# Editing a minibinder against a Radical SAM protein

The target is a Radical SAM protein from Tepidibacillus, possibly a single domain of it.

Target sequence: MKQVVKFVYDFRLGINIPQFDKDWEEYSTLEQSYIIDRWEQERAKIPDRIKLVEKEIMEKQELMFEMSFEEYCKVHEEIVDKASVINELNIWFRTQGEVTE

Starting binder sequence: MIEAVKELFEEAKEAVLEVLEQFPELKEAEKQVKKLIKFGEKLFRKALKEVEKLPEEEQKEKIKELASAIILFAASLIKFILDAIQQYKLNQ

Co-folded model of the target and the binder:
């Protein structure tokens, strides 16, 4: 099947993100439907991906609870980075395309 | 001195939450920030109890370390919020 839009794996998010080479309205109705269907398949992975990152945060926090507050604040950015991943995944999860008439 | 660092932590927490109030559309970021504050506050309170046990001459240095750590903690959360704002604007 010919590639209509390239879906590129984002290692930080753990899902494939669509890369558009033109404006959404410039894709035909058939192309738009294909892209939407392909994206819905990827989007369906997001809830499980979020749960995995949440688990990683919880595991790190369990280890960090034994740290002093000063030590925690020096490495706390690791947790913040994972929270940022969850925020981005939620934004992508709420992103849905519609066929333009 | 101990009261001053307690006040600093509360002021840092309030400053972070005030930034979030300016962006009510960031509901998921708000949830994450509140969880991070709650966890950090638990560790901060634990640290305060340990400082209270120290001889008075040692308390000054430890309080200065806590104040520095609070600043790092707040700065990291503000950076997270700013990144969340940018992510939201780019996708919408």
């Amino acid at each position: 099947m010919k590639q209509v839009v390239k879906f590129v794996y984002d290692f930080r998010l753990g899902i494939n993100i669509p890369q558009f080479d033109k404006d959404w309205e410039e894709y035909s109705t058939l192309e738009q439907s294909y892209i939407i269907d392909r994206w819905e398949q990827e989007r369906a992975k997001i809830p499980d991906r979020i749960k995995l990152v949440e688990k990683e945060i919880m595991e790190k926090q369990e280890l960090m609870f034994e740290m002093s507050f000063e030590e925690y604040c020096k490495v706390h950015e690791e947790i913040v980075d994972k929270a940022s991943v969850i925020n981005e995944l939620n934004i992508w999860f709420r992103t849905q395309g519609e066929v333009t008439e | 001195m101990i009261e001053a660092v307690k006040e600093l932590f509360e002021e840092a927490k309030e400053a972070v939450l005030e930034v979030l109030e300016q962006f009510p559309e960031l509901k998921e970021a708000e949830k994450q920030v509140k969880k991070l504050i709650k966890f950090g506050e638990k560790l901060f309170r634990k640290a305060l109890k340990e400082v209270e046990k120290l001889p008075e001459e040692e308390q000054k240095e430890k309080i200065k370390e806590l104040a520095s750590a609070i600043i790092l903690f707040a700065a990291s959360l503000i950076k997270f919020i700013l990144d969340a704002i940018q992510q939201y604007k780019l996708n919408q």

All structures and binding effects described here are predicted by computation, and none has been measured in a laboratory.

## 1. S76A + F80L

S76A + F80L, on the binder's third helix, is predicted to improve binding. Alanine gives up serine's hydrogen bond to target H76 but still rests against that residue, while leucine keeps phenylalanine's contacts with target V80, A83 and S84. Binder K79 also gains a salt bridge to target D81. The smaller side chains may let the helix settle more comfortably, though neither edit can be credited alone. This variant becomes the current lead.

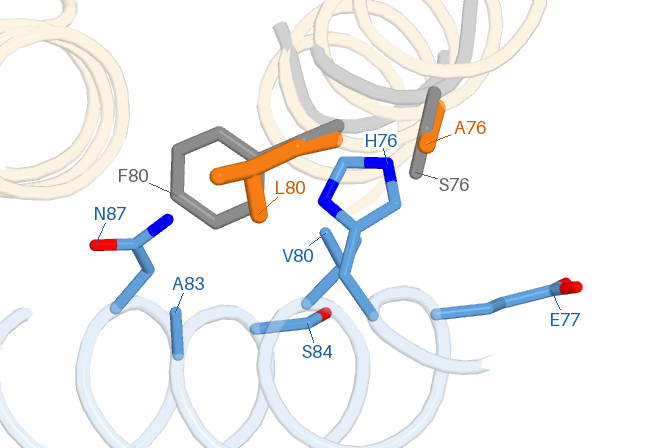
S76A + F80L near target H76, V80, A83 and S84, with old side chains in gray, new ones in orange and target residues in blue. Here and below, any dashes link polar atoms that lie close in one sampled model; some don't hold up in repeat predictions, and the text doesn't count them.

## 2. F39M + G40A

With F39M + G40A, on the second helix, computed binding goes down sharply. In the current lead, binder F39 lies against target Q61, F65 and Y72, and G40 only grazes target F69 and Y72. The variant cannot be placed reliably on the target, so its contacts are unknown and either edit could be responsible. Neither is kept.

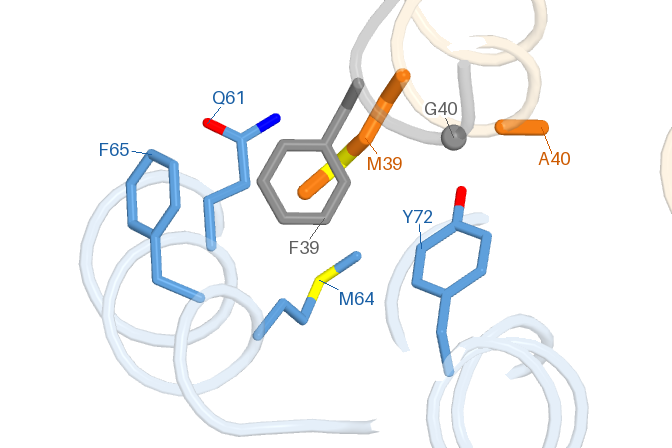
F39M + G40A beside target Q61, M64, F65 and Y72.

## 3. L36A + L43K

L36A + L43K ranks about level with the current lead, which stays in place. The binder shifts, and its position 36 exchanges contact with target V80 for a backbone hydrogen bond to target Y72. Binder K43 retains leucine's packing against target F69 and Y72 and adds hydrogen bonds to the backbone of target M64, F65 and M67.

Binder L72 gains packing on target C73, K74 and E77, but binder Q32, F39 and K46 lose their respective contacts with target A83, Q61 and F65. The gains and losses plausibly cancel.

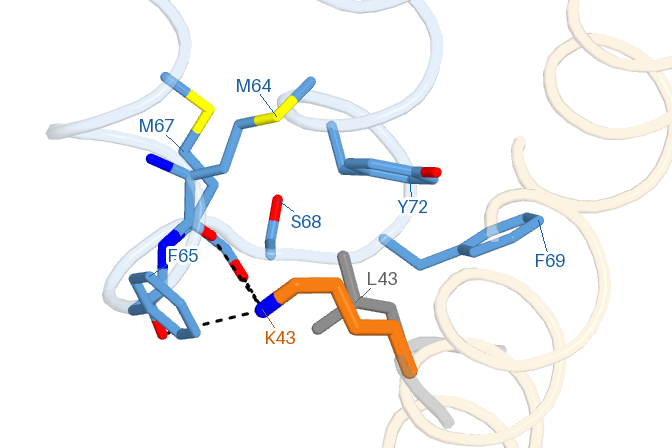
L43K among target M64, F65, M67, F69 and Y72, with the old binder superimposed on the new pose.

## 4. K64A

K64A leaves computed binding essentially unchanged. Neither lysine nor alanine at this third-helix position makes a lasting contact with the target, which probably explains the indifference. The edit is not carried forward.

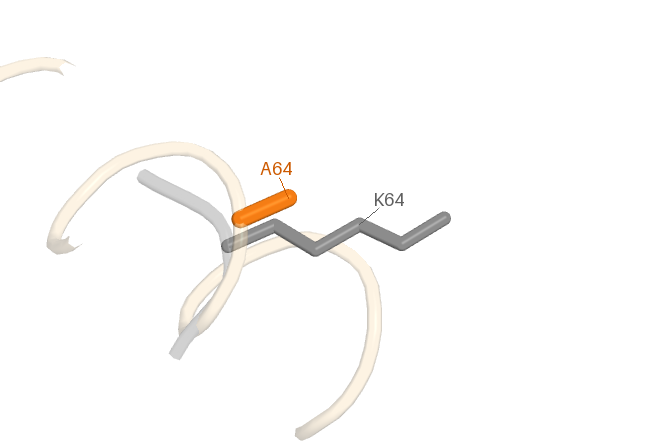
K64A, with no target residue near enough to be drawn.

## 5. L72Y + D83W

L72Y + D83W is far less likely to bind, by the model, and is dropped. Both original residues sit on the third helix at the margin of the interface, L72 brushing target C73, K74 and H76, and D83 brushing target S84. No dependable binding arrangement emerges for the variant. There may be too little room for a large aromatic ring at one or both sites.

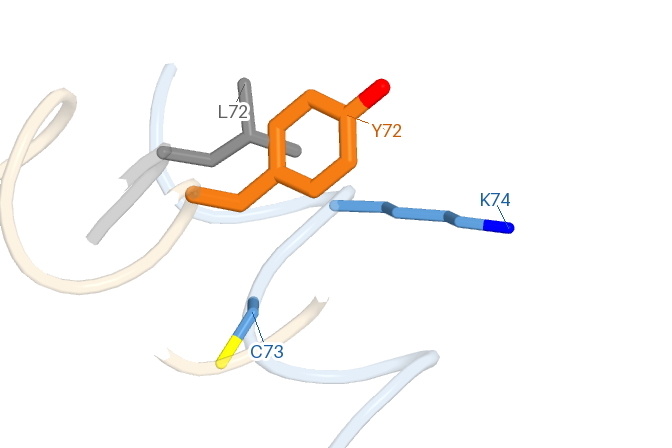
L72Y next to target C73 and K74.

## 6. G40A + I70T

G40A + I70T ranks far worse than the current lead and is set aside. Binder G40 lies just within reach of target F69 and Y72, while I70, on the third helix, packs against the same F69. The edits add a methyl group at one position and put a smaller, more polar side chain at the other. They may disturb the fit around F69 in this lead, but the predicted complex is too uncertain to show how.

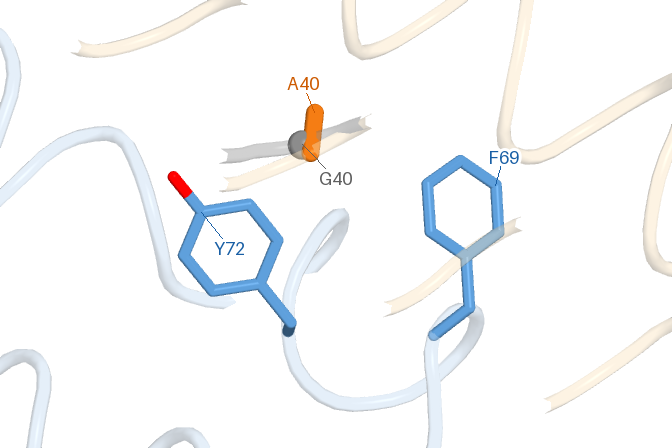
G40A facing target F69 and Y72.

## 7. L72Y + F73S

L72Y + F73S is predicted to impair binding severely, and the current lead stands. Whereas binder L72 touches the target only lightly, its neighbor F73 lies against target Y72, C73 and H76. The variant finds no convincing position on the target. Serine is unlikely to replace that broad aromatic contact, although L72Y, also present in variant 5, may contribute to the loss.

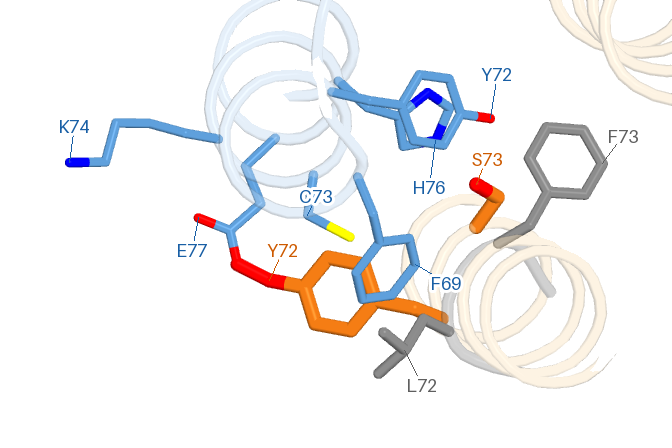
L72Y + F73S alongside target Y72, C73, K74 and H76.

## 8. E28K

Computed binding goes down with E28K, which is not retained. Both side chains at this second-helix position touch target N90, but only glutamate forms a salt bridge with target R94. Reversing the charge probably turns an attraction into a repulsion. Binder Q32 gains contact with target I86, but binder K46, F73 and K79 lose their respective interactions with target F65, H76 and D81.

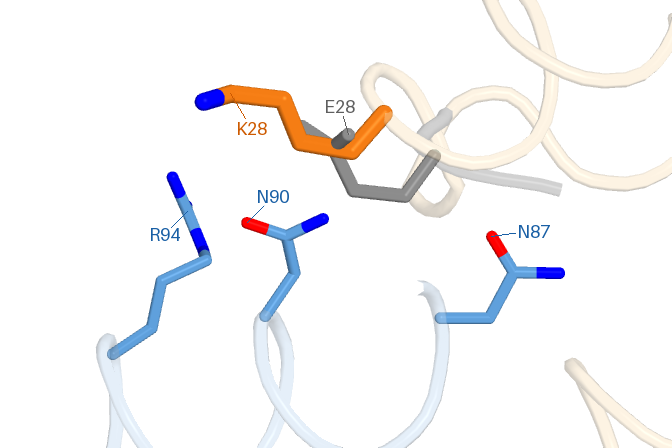
E28K near target N87, N90 and R94.

## 9. Q32N + A84V

By the model, Q32N + A84V makes binding much less likely, so the pair is discarded. Binder Q32, on the second helix, rests on target A83, and binder A84, on the third, just reaches target N87. Shortening the first could remove a contact and branching the second could cause crowding, but there is no trustworthy complex in which to check either idea.

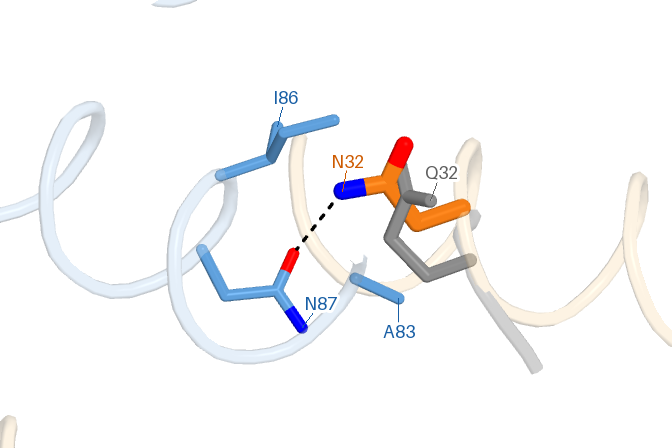
Q32N beside target A83, I86 and N87.

## 10. F39M + L77S

F39M + L77S ranks better and becomes the current lead. On the third helix, binder L77 has no consistent target partner, whereas S77 forms a hydrogen bond to target H76, whose imidazole ring suits a hydroxyl partner. Of phenylalanine's contacts with target Q61, F65 and Y72, M39 keeps only Y72.

The binder also shifts. Its L36 backbone now hydrogen-bonds to target Y72 and its L72 meets target K74 and E77, while its Q32 leaves target A83 and its L43 and K46 leave target F65. Since F39M also appears in variant 2, its effect may depend on the accompanying edit; neither edit is tested alone.

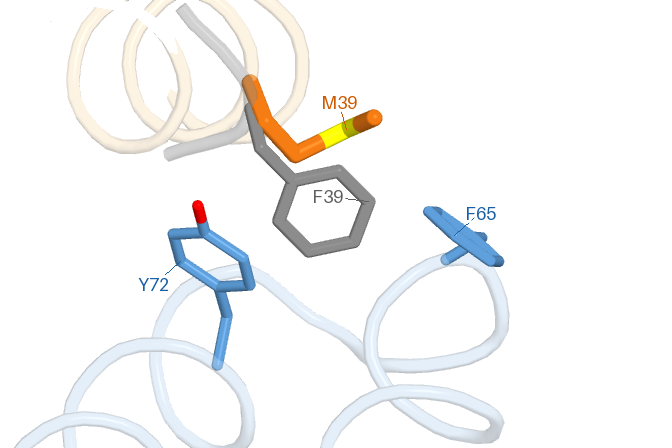
F39M against target F65 and Y72, with the old binder superimposed on the new pose.

## 11. G40A + I70T

Applied to the current lead, G40A + I70T is predicted to improve binding and is carried forward. Binder A40 packs against target Y72, which glycine only skims, while T70 retains just a faint contact with target F69. The same pair ranks far worse in variant 6, so the difference lies in the background. The shift that accompanies F39M + L77S may make room for the alanine methyl group.

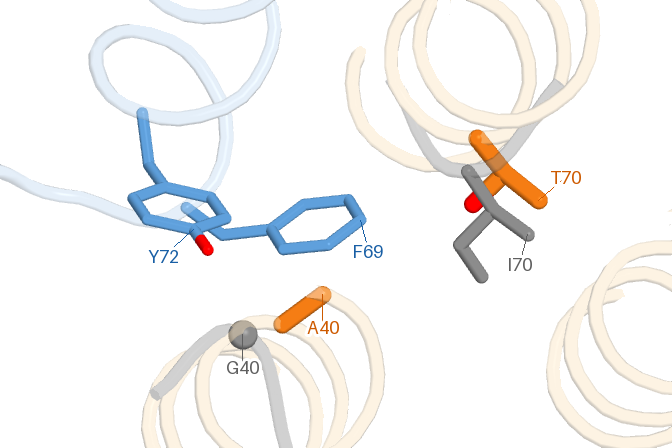
G40A + I70T around target F69 and Y72.

## 12. F73N + K79V

Computed binding falls steeply with F73N + K79V, and both edits are rejected. They remove the binder ring that covers target Y72, C73 and H76, along with a lysine that touches target V80 and hydrogen-bonds to target S84. No reliable complex is predicted. Any relief from removing a positive charge near target R12 appears insufficient to compensate.

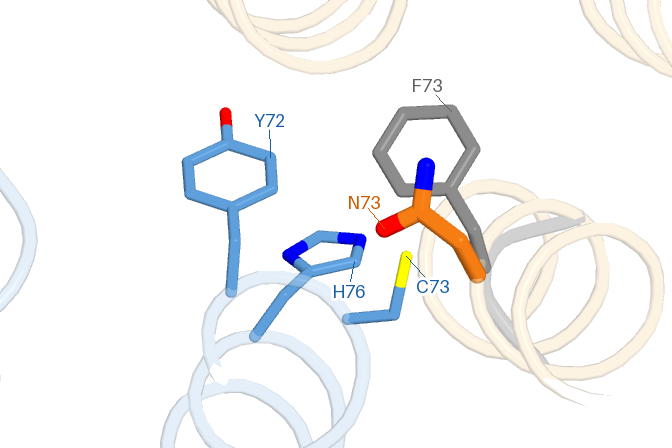
F73N near target Y72, C73 and H76, with the variant superimposed on the earlier design's pose.

## 13. F73M + L80V

F73M + L80V ranks far worse, leaving the current lead unchanged. Both replacements are hydrophobic, yet the binder's placement becomes uncertain. Methionine lacks the flat ring that meets target Y72, C73 and H76, and valine has less reach than leucine toward target V80. Shape and size therefore seem to matter at one or both positions.

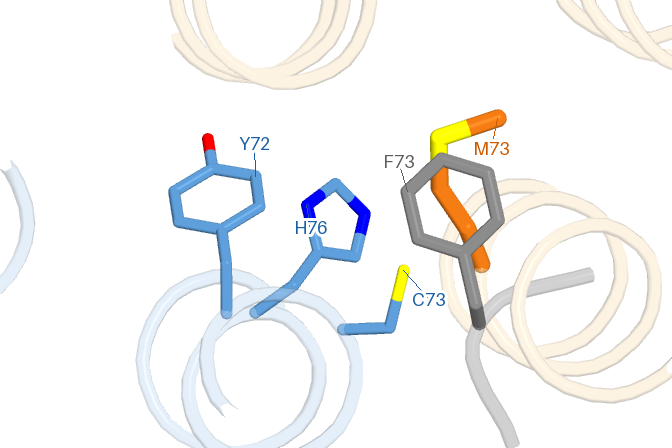
F73M beside target Y72, C73 and H76.

## 14. L43K

With L43K alone, the design is more likely to bind, by the model, and becomes the current lead. Lysine preserves leucine's packing on target F69 and Y72 and adds hydrogen bonds to the backbone of target M64, F65 and M67, although binder L90 loses contact with target I91.

Lysine seems suited to this site because its hydrocarbon stem can lie along the rings while its amino group reaches carbonyls exposed where a target helix ends. The same bonds bring no net gain in variant 3, perhaps because of L36A or the earlier background.

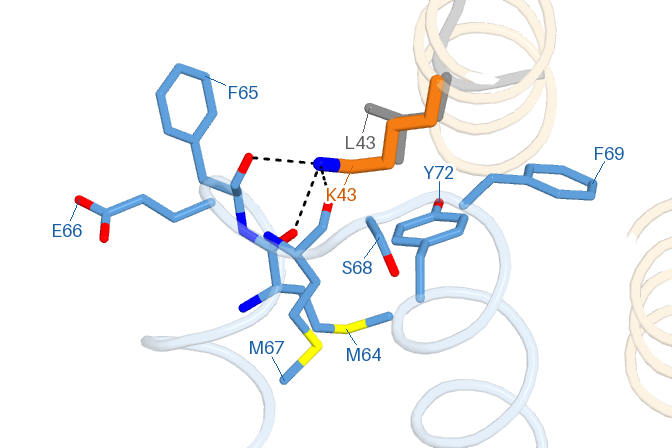
L43K among target M64, F65, M67, F69 and Y72.

## 15. M39W + F73S

M39W + F73S is predicted to impair binding greatly and is not adopted. Binder M39 lies against target F65 and Y72 in the current lead, and tryptophan may be too bulky there. Serine again removes the ring facing target Y72, C73 and H76. As with every variant that replaces binder F73, no credible complex results, although that position is never edited alone.

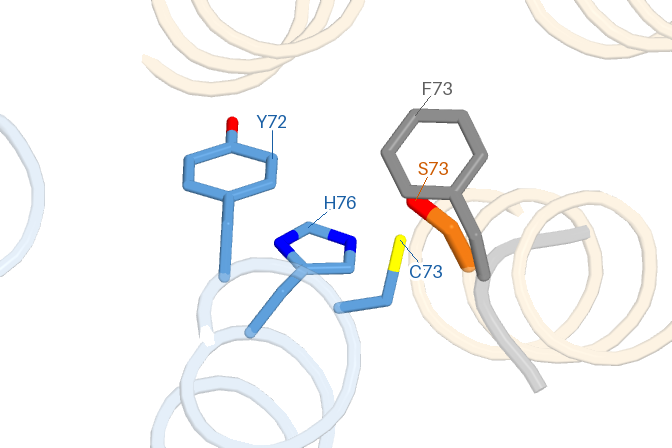
F73S opposite target Y72, C73 and H76.

## 16. L66F + A76L

L66F + A76L, on the third helix, ranks far worse and is not kept. Binder F66 preserves leucine's contacts with target F69 and E70, and L76 reaches target H76 and V80 as well as the E77 that alanine touches. Binder Q87 gains interactions with target N87 and N90, while binder L36, A69 and L72 lose contact with target H76, E70 and K74, respectively. The extra bulk may wedge the surfaces apart, but the contacts alone do not explain so large a drop.

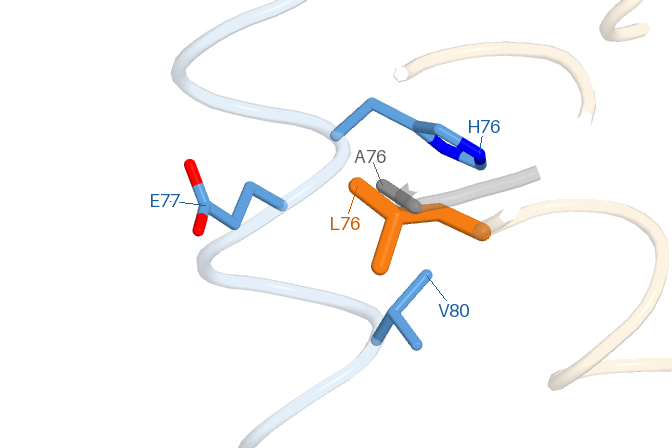
A76L against target H76, E77 and V80.

## The final design and what the predictions favor

The best design is variant 14, which ranks far better than the start and carries F39M + G40A + L43K + I70T + S76A + L77S + F80L.

Final binder sequence: MIEAVKELFEEAKEAVLEVLEQFPELKEAEKQVKKLIKMAEKKFRKALKEVEKLPEEEQKEKIKELASATILFAAASIKLILDAIQQYKLNQ

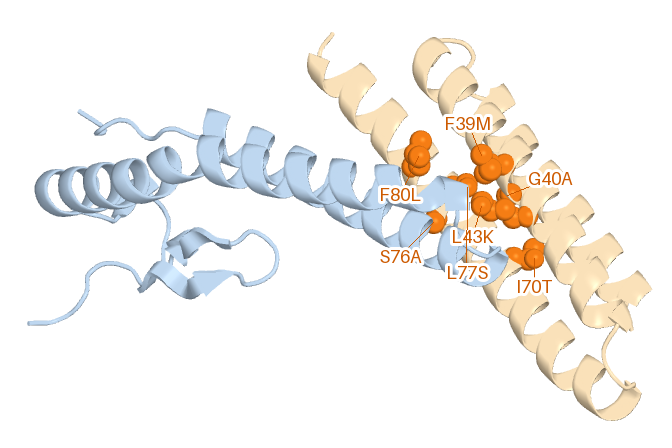
The whole final complex, with the target in pale blue, the binder in pale orange and side chains that differ from the start as orange spheres.

The final interface is confidently predicted and rests mainly on the binder's second and third helices. The predictions favor nonpolar packing around target F69 and Y72, supplied by binder F9, M39, A40, F44, L66 and A69, with a phenylalanine at binder position 73 spanning target Y72, C73 and H76. Polar groups complement this core: a lysine at binder position 43 for the backbone of target M64, F65 and M67, a serine at 77 for target H76, and the backbone of 36 for target Y72. Farther along, the favored binder has a small residue at 76, with K79 and L80 lying against target V80.

The predictions disfavor variants that replace binder F73 or add bulk at binder positions 72 and 83 or 66 and 76, though all this evidence comes from paired edits. They also disfavor a positive charge at binder position 28, near target R94. These preferences can depend on how the binder sits, so an edit that ranks poorly in one background may deserve another test once the pose changes.